User: I'm looking at a surface on an RNase H type-1 domain-containing protein from barley (Hordeum vulgare subsp. vulgare), made up of a helix face, stretches of strand and the loops that follow them. A 65-residue minibinder is modelled against it.
Target sequence: MVPSHQGKLTANQKEEVQPKDRVQRWTKPPPGWTKLNIDGDYSEGNKTGGAGMILRDEEGQVIFSSCRYLRTCSSALEAELMACLEGISIARVWSELPMIVELDCSCAVQMIVEEGIDRSPHATLVMQLKQALGEIGEHVISHVVRSRNALADALARLGRINHRTAVWLRGIPEEVDTLCKEDSVG
Starting binder: QEPKVKIEVVDMNGSDSVATFILPQGMTPEAIEIFKEMLKKDPSGKKKKKLLVILILLFFEMEEQ

Structure prediction before any mutation:
Amino acid sequence: MVPSHQGKLTANQKEEVQPKDRVQRWTKPPPGWTKLNIDGDYSEGNKTGGAGMILRDEEGQVIFSSCRYLRTCSSALEAELMACLEGISIARVWSELPMIVELDCSCAVQMIVEEGIDRSPHATLVMQLKQALGEIGEHVISHVVRSRNALADALARLGRINHRTAVWLRGIPEEVDTLCKEDSVG
Amino acid sequence: QEPKVKIEVVDMNGSDSVATFILPQGMTPEAIEIFKEMLKKDPSGKKKKKLLVILILLFFEMEEQ
Repeated sequence: MVPSHQGKLTANQKEEVQPKDRVQRWTKPPPGWTKLNIDGDYSEGNKTGGAGMILRDEEGQVIFSSCRYLRTCSSALEAELMACLEGISIARVWSELPMIVELDCSCAVQMIVEEGIDRSPHATLVMQLKQALGEIGEHVISHVVRSRNALADALARLGRINHRTAVWLRGIPEEVDTLCKEDSVG
Repeated sequence: QEPKVKIEVVDMNGSDSVATFILPQGMTPEAIEIFKEMLKKDPSGKKKKKLLVILILLFFEMEEQ
């Protein structure tokens, strides 16, 4: 006895508002890898920024998290690139494992992975980033949507809004604890 | 008399202890010597990694200036 189904539900799906459960969430790295999430925050009004950084292992456990206040920052892109360089530098202290570096800024990812000499206003920073990446072993630089980068975003805002530069070893600040638990679900 | 950024390093180890370091403004020769001496006295452990992170944070703080 095998049940037979032939119906398709096509009409209702065309008119439905996309539900919130389609929001993409952070995912754990593969076994043997770590994942570094990076975000920059920028205020055009006073030309300040923030950096957010978090490294997690294959079980989603926090190796470190960090935020930085950038007293002078010229663009959102600059904040992102500075956050990435500092995050990689700290991560190298804690892990020799392969690393996925995730950013939610496609321009930053493209600048980092593009071959050749960067001739943008950020050329020095991009050169330093490529040198730092060359000193780590196996790595992947990846663009992700903002919903997969919520913790790093919160850390960047904490750094900028509260004028705070801090590193939490094996942990996170209380202000982002709920977001960390949400990343671990699922 | 320019105030400088305080830098915090918080160790959230399994004992739930929290350590906060409020570093003086700038990196003076005396502060550098203190960190070097701490590295010599704990060459194998967590304190070395913690001190390396402090140096990295200070490096990026100085580069921003």
What does the binder hold on to?

Model: Every target residue I mention is numbered 68 or higher, and every binder residue 65 or lower. The target offers a largely greasy helix face (Met82, Leu85, Ile90, Val93, Trp94), a strand from Arg164 to Leu169, and arginines at 68, 71, 164 and 170. The binder's first strand pairs with the target strand through backbone hydrogen bonds, and its second helix covers the helix face. Binder Glu8, Asp11 and Glu61 form salt bridges with the arginines. All of this, structures and effects alike, is computed: the effects come from a prediction model's view of the interface, and no experiment has confirmed them.

User: Start with V53T. Is this variant worth synthesizing if my goal is tighter predicted binding?

Model: Val53 sits on the second helix, against target Ile90, Val93, Trp94 and Val167. The answer is no: it is predicted to bind far worse, so the starting design remains the parent. The model finds no reliable bound arrangement, so there are no new contacts to read. Threonine is close to valine in size but more polar, and that alone doesn't explain so large a drop.

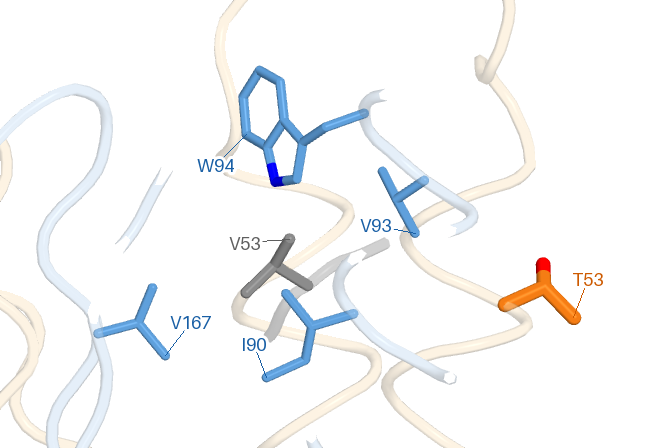
V53T laid onto the starting design's pose, old side chain gray, new one orange, and target Ile90, Val93, Trp94 and Val167 blue. In every panel, a dashed line is a polar contact in that particular model; a bond that most other predictions lack is treated as absent in the text.

User: Imagine a version that differs from the parent only by V10I+F60M+E63L. How would its predicted affinity compare?

Model: Val10, on the first strand, shares backbone hydrogen bonds with target Val167 and Leu169 and rests on Trp168. Phe60, on the second helix, lies against Leu85, Glu86 and Ser89, while nearby Glu63 has no steady contact. Predicted affinity is far higher, and all three substitutions carry forward into a new parent. Ile10 keeps every contact of Val10. Met60 trades Ser89 for Met82, and Leu63 now reaches Gln128, though Val53 loses its touch on Val93. The added greasy contact may help, but the three effects can't be separated.

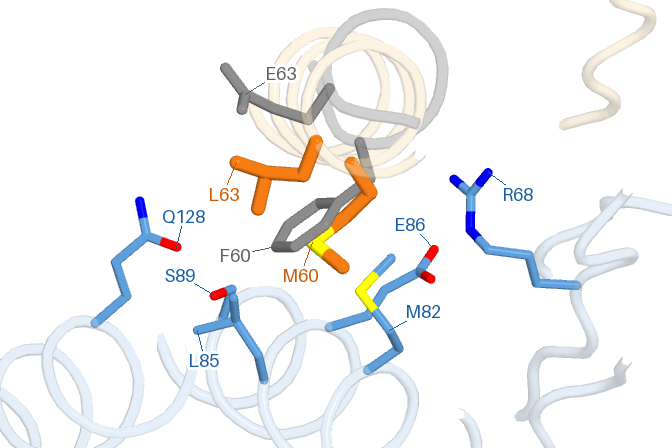
F60M and E63L, with target Arg68, Met82, Leu85, Glu86, Ser89 and Gln128.

User: Predict the consequence of E64N for target engagement.

Model: In this parent, Glu64 lies near the end of the second helix. It touches target Leu70 and Arg71, and its side chain hydrogen-bonds to the backbone of Arg71 and Thr72. The prediction is stronger engagement, a plain gain, so Asn64 joins the parent. Asparagine keeps the contact with Leu70 and both side-chain hydrogen bonds, and its own backbone now bonds to Thr72 as well. That extra bond is a plausible reason, and because the substitution is tested alone, the predicted gain belongs to it.

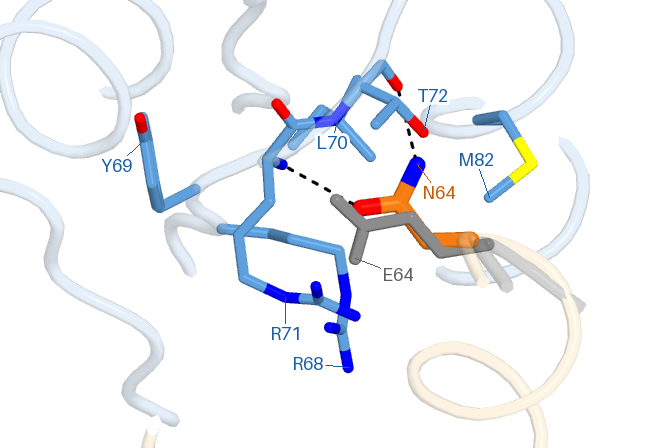
E64N, with target Arg68, Tyr69, Leu70, Arg71, Thr72 and Met82.

User: Could you describe how the P3G+M12Q+L23E variant fares compared with the parent?

Model: Pro3 and Leu23 have no steady contact with the target. Met12, in the loop after the first strand, covers target Trp168 and Gly171 and shares backbone hydrogen bonds with Leu169. The variant is predicted to fare much worse, and the parent stays. Gln12 keeps the backbone bonds but swaps Trp168 and Gly171 for Arg170, and Asp11 loses its contact with Leu169. Replacing a greasy side chain over a tryptophan with a polar one is a likely cost, but this trio can't prove it.

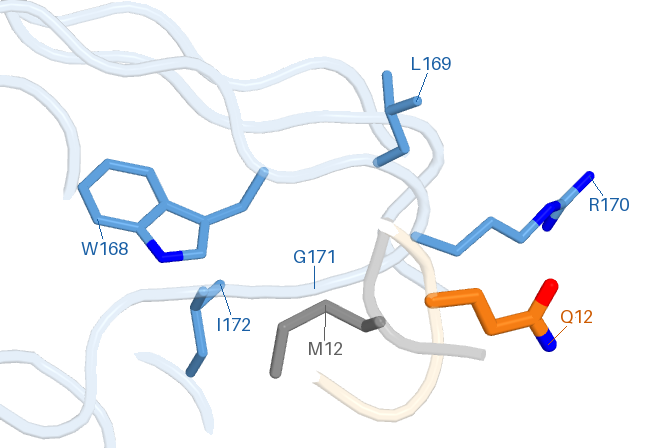
M12Q from the triple variant, with target Trp168, Leu169, Arg170, Gly171 and Ile172.

User: Take P3G by itself, then. Is it worth synthesizing for tighter predicted binding?

Model: Pro3 is in a loop near the start of the chain, away from the target. Probably not: predicted binding is about unchanged, and the parent stays as it is. Gly3 makes no contact either, although Asn64 picks up a further hydrogen bond to Thr72. A position that doesn't meet the target plausibly has little to give or lose, so P3G is unlikely to account for the triple variant's result by itself.

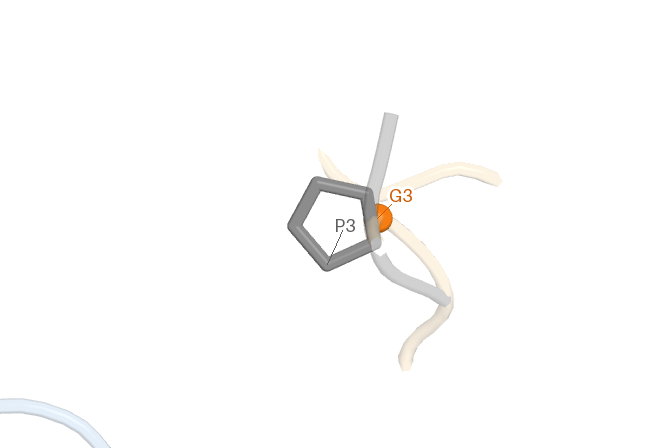
P3G, a position with no target residue close enough to be drawn.

User: Now L52T+L57K+M60K. How would the predicted affinity of this version compare with the parent's?

Model: All three sit on the second helix. Leu52 touches target Val93. Leu57 rests on Val167, and its backbone hydrogen-bonds to Arg68. Met60 covers Met82, Leu85 and Glu86. Predicted affinity is far lower, and the parent is kept. No dependable bound pose emerges, so the new contacts are unknown. Putting two charged lysines where greasy side chains were is a likely problem, though the blame can't be divided among the three.

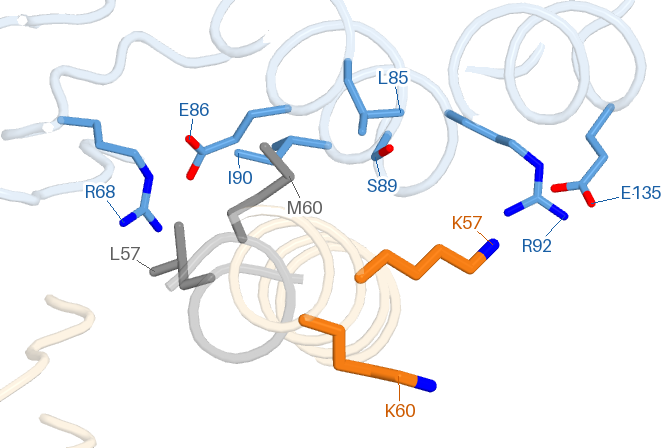
L57K and M60K laid onto the parent's pose, with target Arg68, Leu85, Glu86, Ser89, Ile90, Arg92 and Glu135.

User: What consequence do you predict for target engagement from K49I+V53M+L57Q?

Model: Lys49 lies along target Val93 and Trp94, Val53 touches Trp94 and Val167, and Leu57 has the Val167 contact and the backbone bond to Arg68. Engagement is predicted to be much weaker, and the parent doesn't change. Again the modelled complex is too uncertain to give contacts. Polar glutamine probably suits the greasy spot at Val167 less well than leucine, but nothing here isolates it from the other two substitutions.

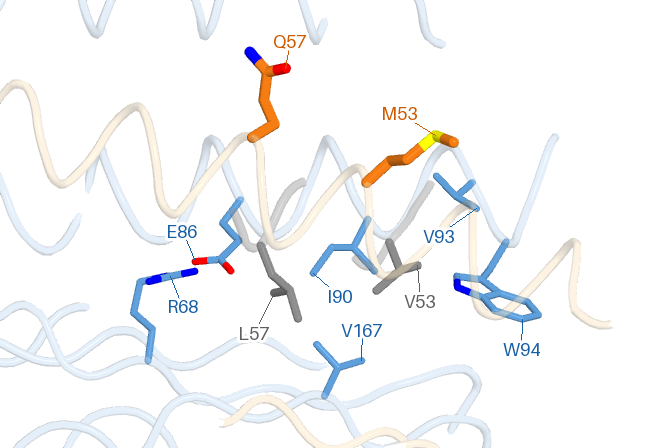
V53M and L57Q laid onto the parent's pose, with target Arg68, Glu86, Ile90, Val93, Trp94 and Val167.

User: And M12Q with nothing else changed: how does it fare against the target?

Model: Met12 covers target Trp168 and Gly171 and pairs with Leu169 through the backbone. Alone, M12Q is predicted to fare much worse, so Met12 stays in the parent. Gln12 retains only the backbone bonds to Leu169, and both side-chain contacts vanish. The likely reason is that a polar side chain is a poorer match for Trp168 than methionine. This predicted loss belongs to M12Q itself, which makes it a strong suspect in the earlier triple variant, where L23E remains untested alone.

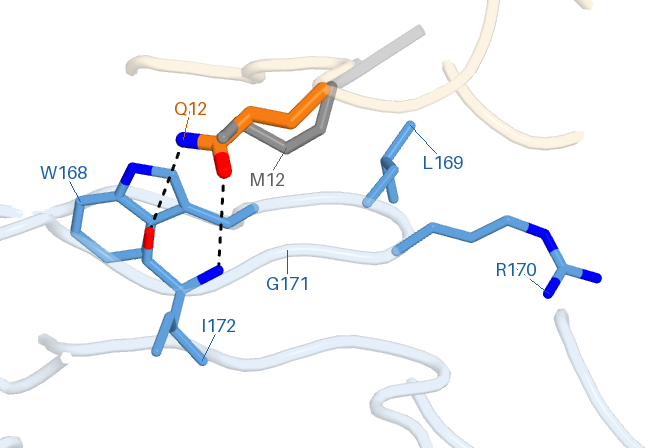
M12Q as a single substitution, with target Trp168, Leu169, Arg170, Gly171 and Ile172.

User: Is K6L+L52M+Q65E worth synthesizing if I want tighter predicted binding?

Model: Lys6, on the first strand, only grazes target Thr165. Leu52 touches Val93, and Gln65, at the chain's end, meets nothing steadily. No: it is predicted to bind far worse, and the parent holds. Yet the contacts look the same, with Leu6 still grazing Thr165, Met52 still on Val93 and Glu65 still free. They don't explain the drop, and no single substitution can be blamed.

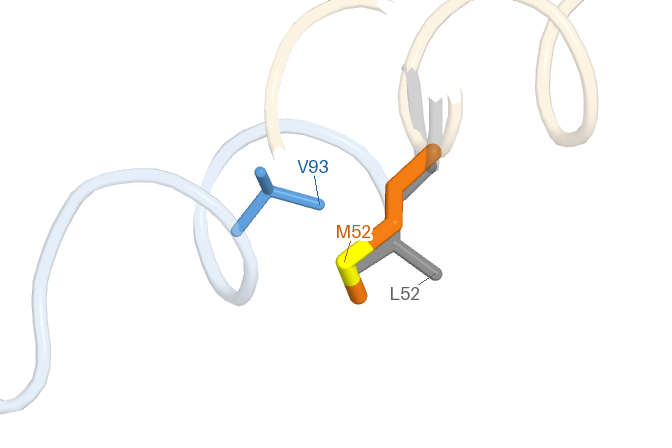
L52M, with target Val93.

User: Imagine the parent with only K50I. Is its predicted affinity higher or lower?

Model: Lys50, on the second helix, lies against target Leu169. Predicted affinity is much lower, so the lysine stays. Ile50 still touches Leu169, but neighboring Asp11 no longer does. Isoleucine is greasy and should tolerate leucine well, so the contacts give little account of so large a loss. What the result does suggest is that a greasier side chain isn't automatically better here.

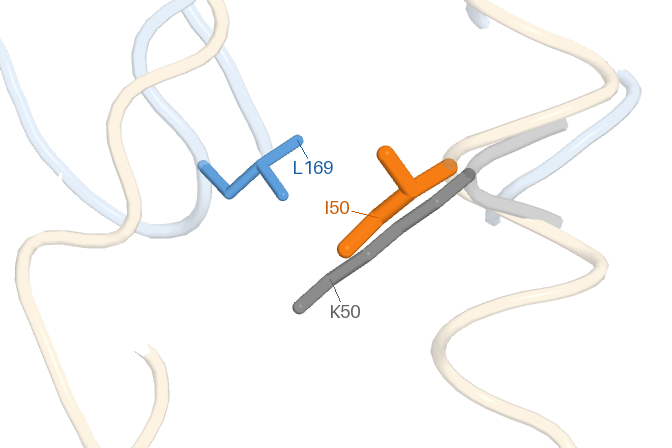
K50I, with target Leu169.

User: Predict what E8I+I10L+E61R does to target engagement.

Model: Glu8, on the first strand, forms a salt bridge with target Arg164, backbone hydrogen bonds with Thr165 and Val167, and a contact with Ala166. Ile10 pairs with Val167 and Leu169 and rests on Trp168. Glu61, on the second helix, bridges Arg68 and Arg71. Engagement is predicted to be far weaker, and the parent remains. No trustworthy pose forms. Losing two acids that face arginines, one of them to another arginine, is a likely cost, but the shares are unknown.

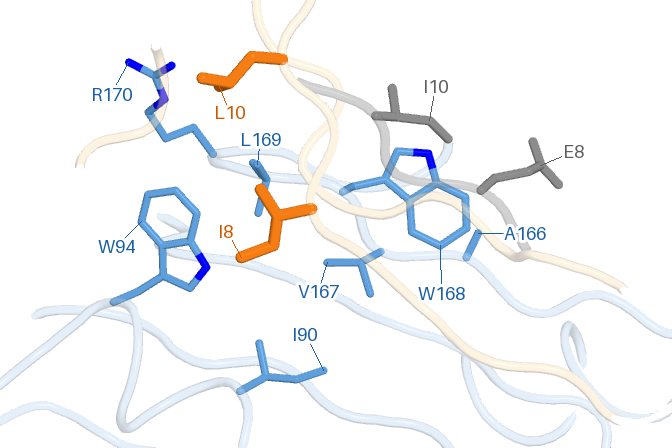
E8I and I10L laid onto the parent's pose, with target Ile90, Trp94, Ala166, Val167, Trp168, Leu169 and Arg170.

User: How does N13G+Q25K+E61V fare compared with the parent?

Model: Asn13, in the loop after the first strand, touches target Arg170. Gln25, on the first helix, brushes Arg71, and Glu61 holds its salt bridges with Arg68 and Arg71. The variant is predicted to fare much worse, and none of it is adopted. The model can't place the complex with confidence. Valine has no charge to offer the two arginines, which probably hurts, though the other two substitutions may contribute.

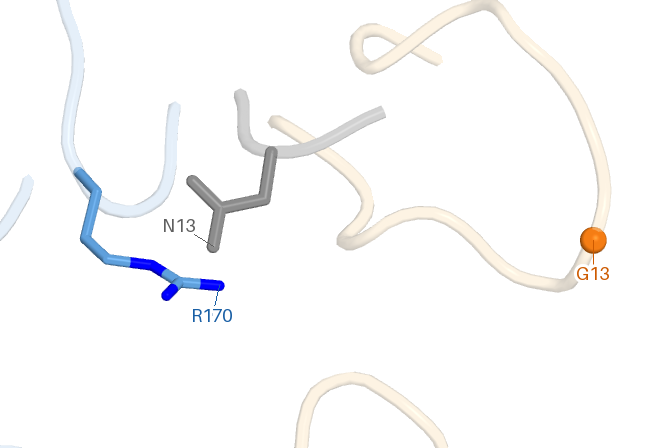
N13G laid onto the parent's pose, with target Arg170.

User: Next is D42T+V53T+I56V. Is it worth synthesizing for tighter predicted binding?

Model: Asp42 is in a loop without steady target contact. Val53 touches target Trp94 and Val167, and Ile56 covers Ser89 and Ile90. Yes, likely: binding is predicted to be better, a plain gain, and all three substitutions enter the parent. Thr53 keeps Val167 and hydrogen-bonds to Trp94, Val56 keeps both of its contacts, and Lys50 now reaches Trp94. The new hydrogen bond may help, but the credit is shared. V53T looked poor in the starting design, so its effect seems to depend on the surrounding sequence.

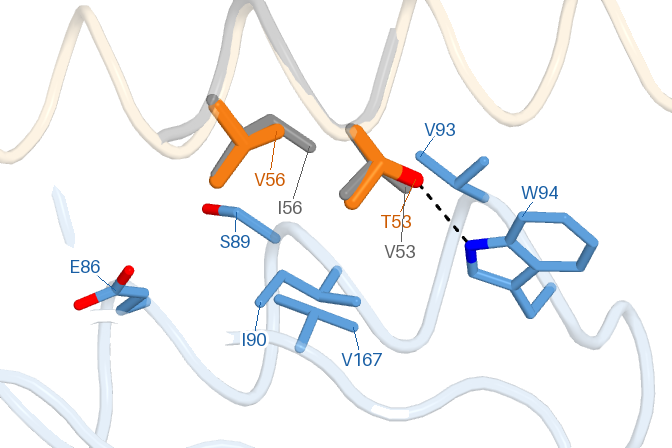
V53T and I56V, with target Glu86, Ser89, Ile90, Val93, Trp94 and Val167.

User: How would predicted affinity compare if the parent changed only by I7M+E61R+N64R?

Model: Ile7, on the first strand, rests on target Thr165. Glu61 bridges Arg68 and Arg71. Asn64 touches Leu70 and hydrogen-bonds to Arg71 and Thr72. Predicted affinity is far lower, and the parent stands. Met7 only skims Thr165, Arg61 moves to Glu86, and Arg64 lies on Met82, with the old hydrogen bonds gone. Adding positive charge near target arginines is probably unfavorable, although the three substitutions can't be told apart.

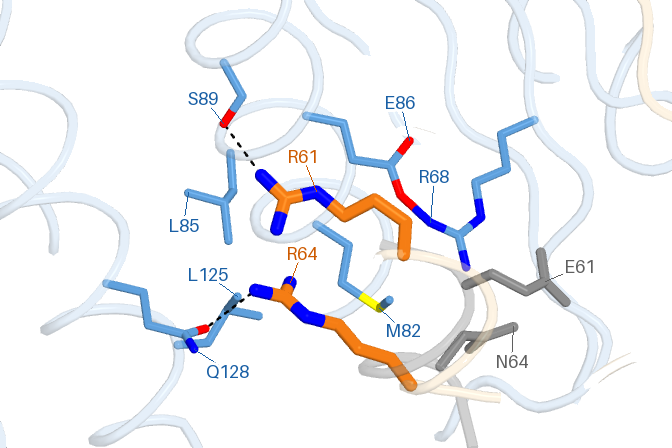
E61R and N64R, with target Arg68, Met82, Leu85, Glu86, Ser89, Leu125 and Gln128.

User: What would E8L+M12E+E61D do to target engagement?

Model: Glu8 has its salt bridge with target Arg164 and its strand pairing, Met12 covers Trp168, Gly171 and Ile172, and Glu61 bridges Arg68 and Arg71. Engagement is predicted to be much weaker, and the parent is unchanged. The whole binder shifts: Leu8, Glu12 and Asp61 all lack steady contacts, and Ile7, Asp11 and Asn13 lose contacts too. A charged glutamate is probably a poor replacement for methionine at Trp168, but the shift hides each substitution's share.

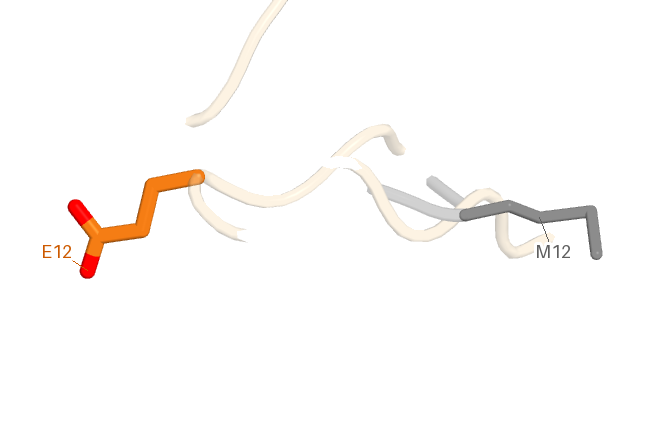
M12E, with the old binder laid onto the new pose and no target residue close enough to be drawn.

User: How does K46Y+T53D+F59S fare?

Model: All three are on the second helix. Lys46 lies against target Trp94 but close to the like-charged Arg170, Thr53 has its hydrogen bond to Trp94 and its contact with Val167, and Phe59 lightly meets Gln128. It is predicted to fare much worse, and the parent is retained. No firm pose is available. A negative charge facing Val167 is a likely difficulty, but this variant doesn't isolate T53D.

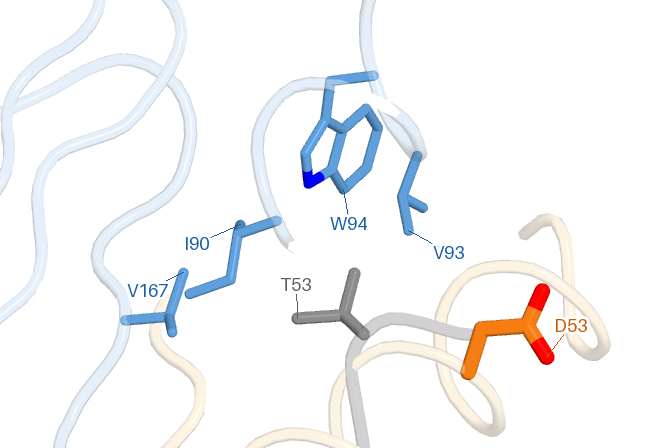
T53D, with target Ile90, Val93, Trp94 and Val167.

User: And E8H+K50E+E61Y: is that worth making for tighter predicted binding?

Model: Glu8 bridges target Arg164 and pairs with the strand, Lys50 touches Trp94 and Leu169, and Glu61 bridges Arg68 and Arg71. No: binding is predicted to be far worse, and the parent stays. His8 keeps the backbone bonds and Ala166 but not the salt bridge. Glu50 keeps both contacts, while Tyr61 merely skims Arg68. Met12 leaves Trp168 and loses its backbone bonds to Leu169, and Gln65 gains a hydrogen bond to Arg71. Losing the acids opposite the arginines is a probable cause, not an isolated one.

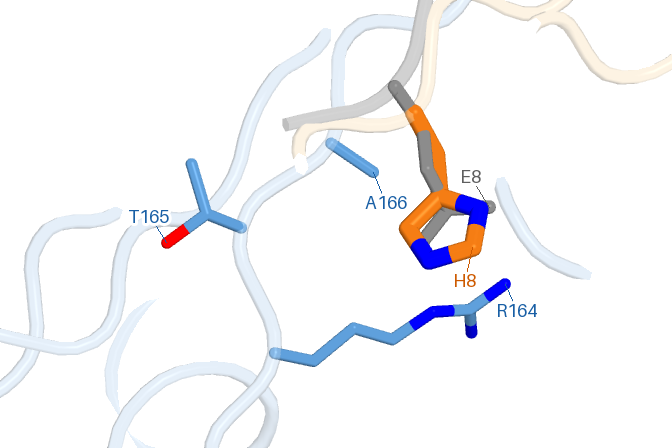
E8H, with target Arg164, Thr165 and Ala166.

User: So which design is best overall, and what does this target want from a binder?

Model: The best is the parent as it now stands, the starting design with V10I, D42T, V53T, I56V, F60M, E63L and E64N. It is predicted to bind far better than the start.
Final binder: QEPKVKIEVIDMNGSDSVATFILPQGMTPEAIEIFKEMLKKTPSGKKKKKLLTILVLLFMEMLNQ

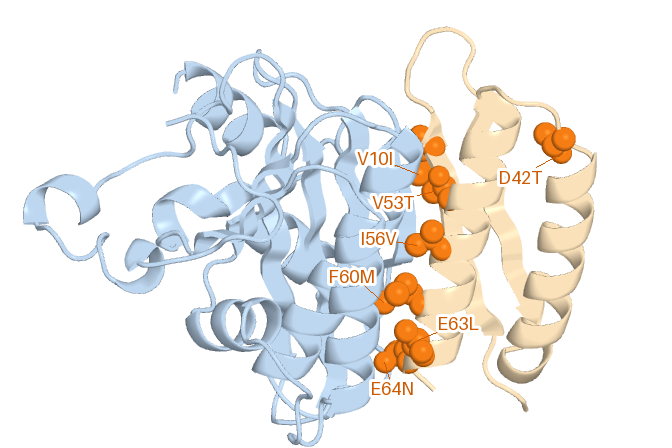
The whole final complex, target pale blue and binder pale orange, with side chains that differ from the start as orange spheres.

On the first strand, the predictions favor backbone pairing with target residues 165 to 169, a greasy residue at 10 over Trp168, and an acid at 8 facing Arg164. Every replacement of Glu8 is predicted to be far worse, but always alongside a change at 61. Just after the strand, keep Met12: glutamine there is predicted to be costly even alone.

On the second helix, favor greasy side chains at 52, 57, 60 and 63, facing Val93, Val167, the Met82 to Glu86 stretch and Gln128. The evidence there comes only from combinations. Position 53 takes valine or, in the right background, threonine, and valine serves at 56. Keep Lys50, since isoleucine alone is predicted to be far worse for reasons the contacts don't show. Glu61 suits Arg68 and Arg71. Arginine, valine, tyrosine and even aspartate there all appear in variants predicted to be much weaker, though never alone. Asn64, favorable by itself in the predictions, ties down Arg71 and Thr72.

What the predictions advise against is polar side chains over Trp168, and, less certainly, positive charge near the arginines or charged residues in the greasy helix contacts. Positions away from the target, such as 3, offer little.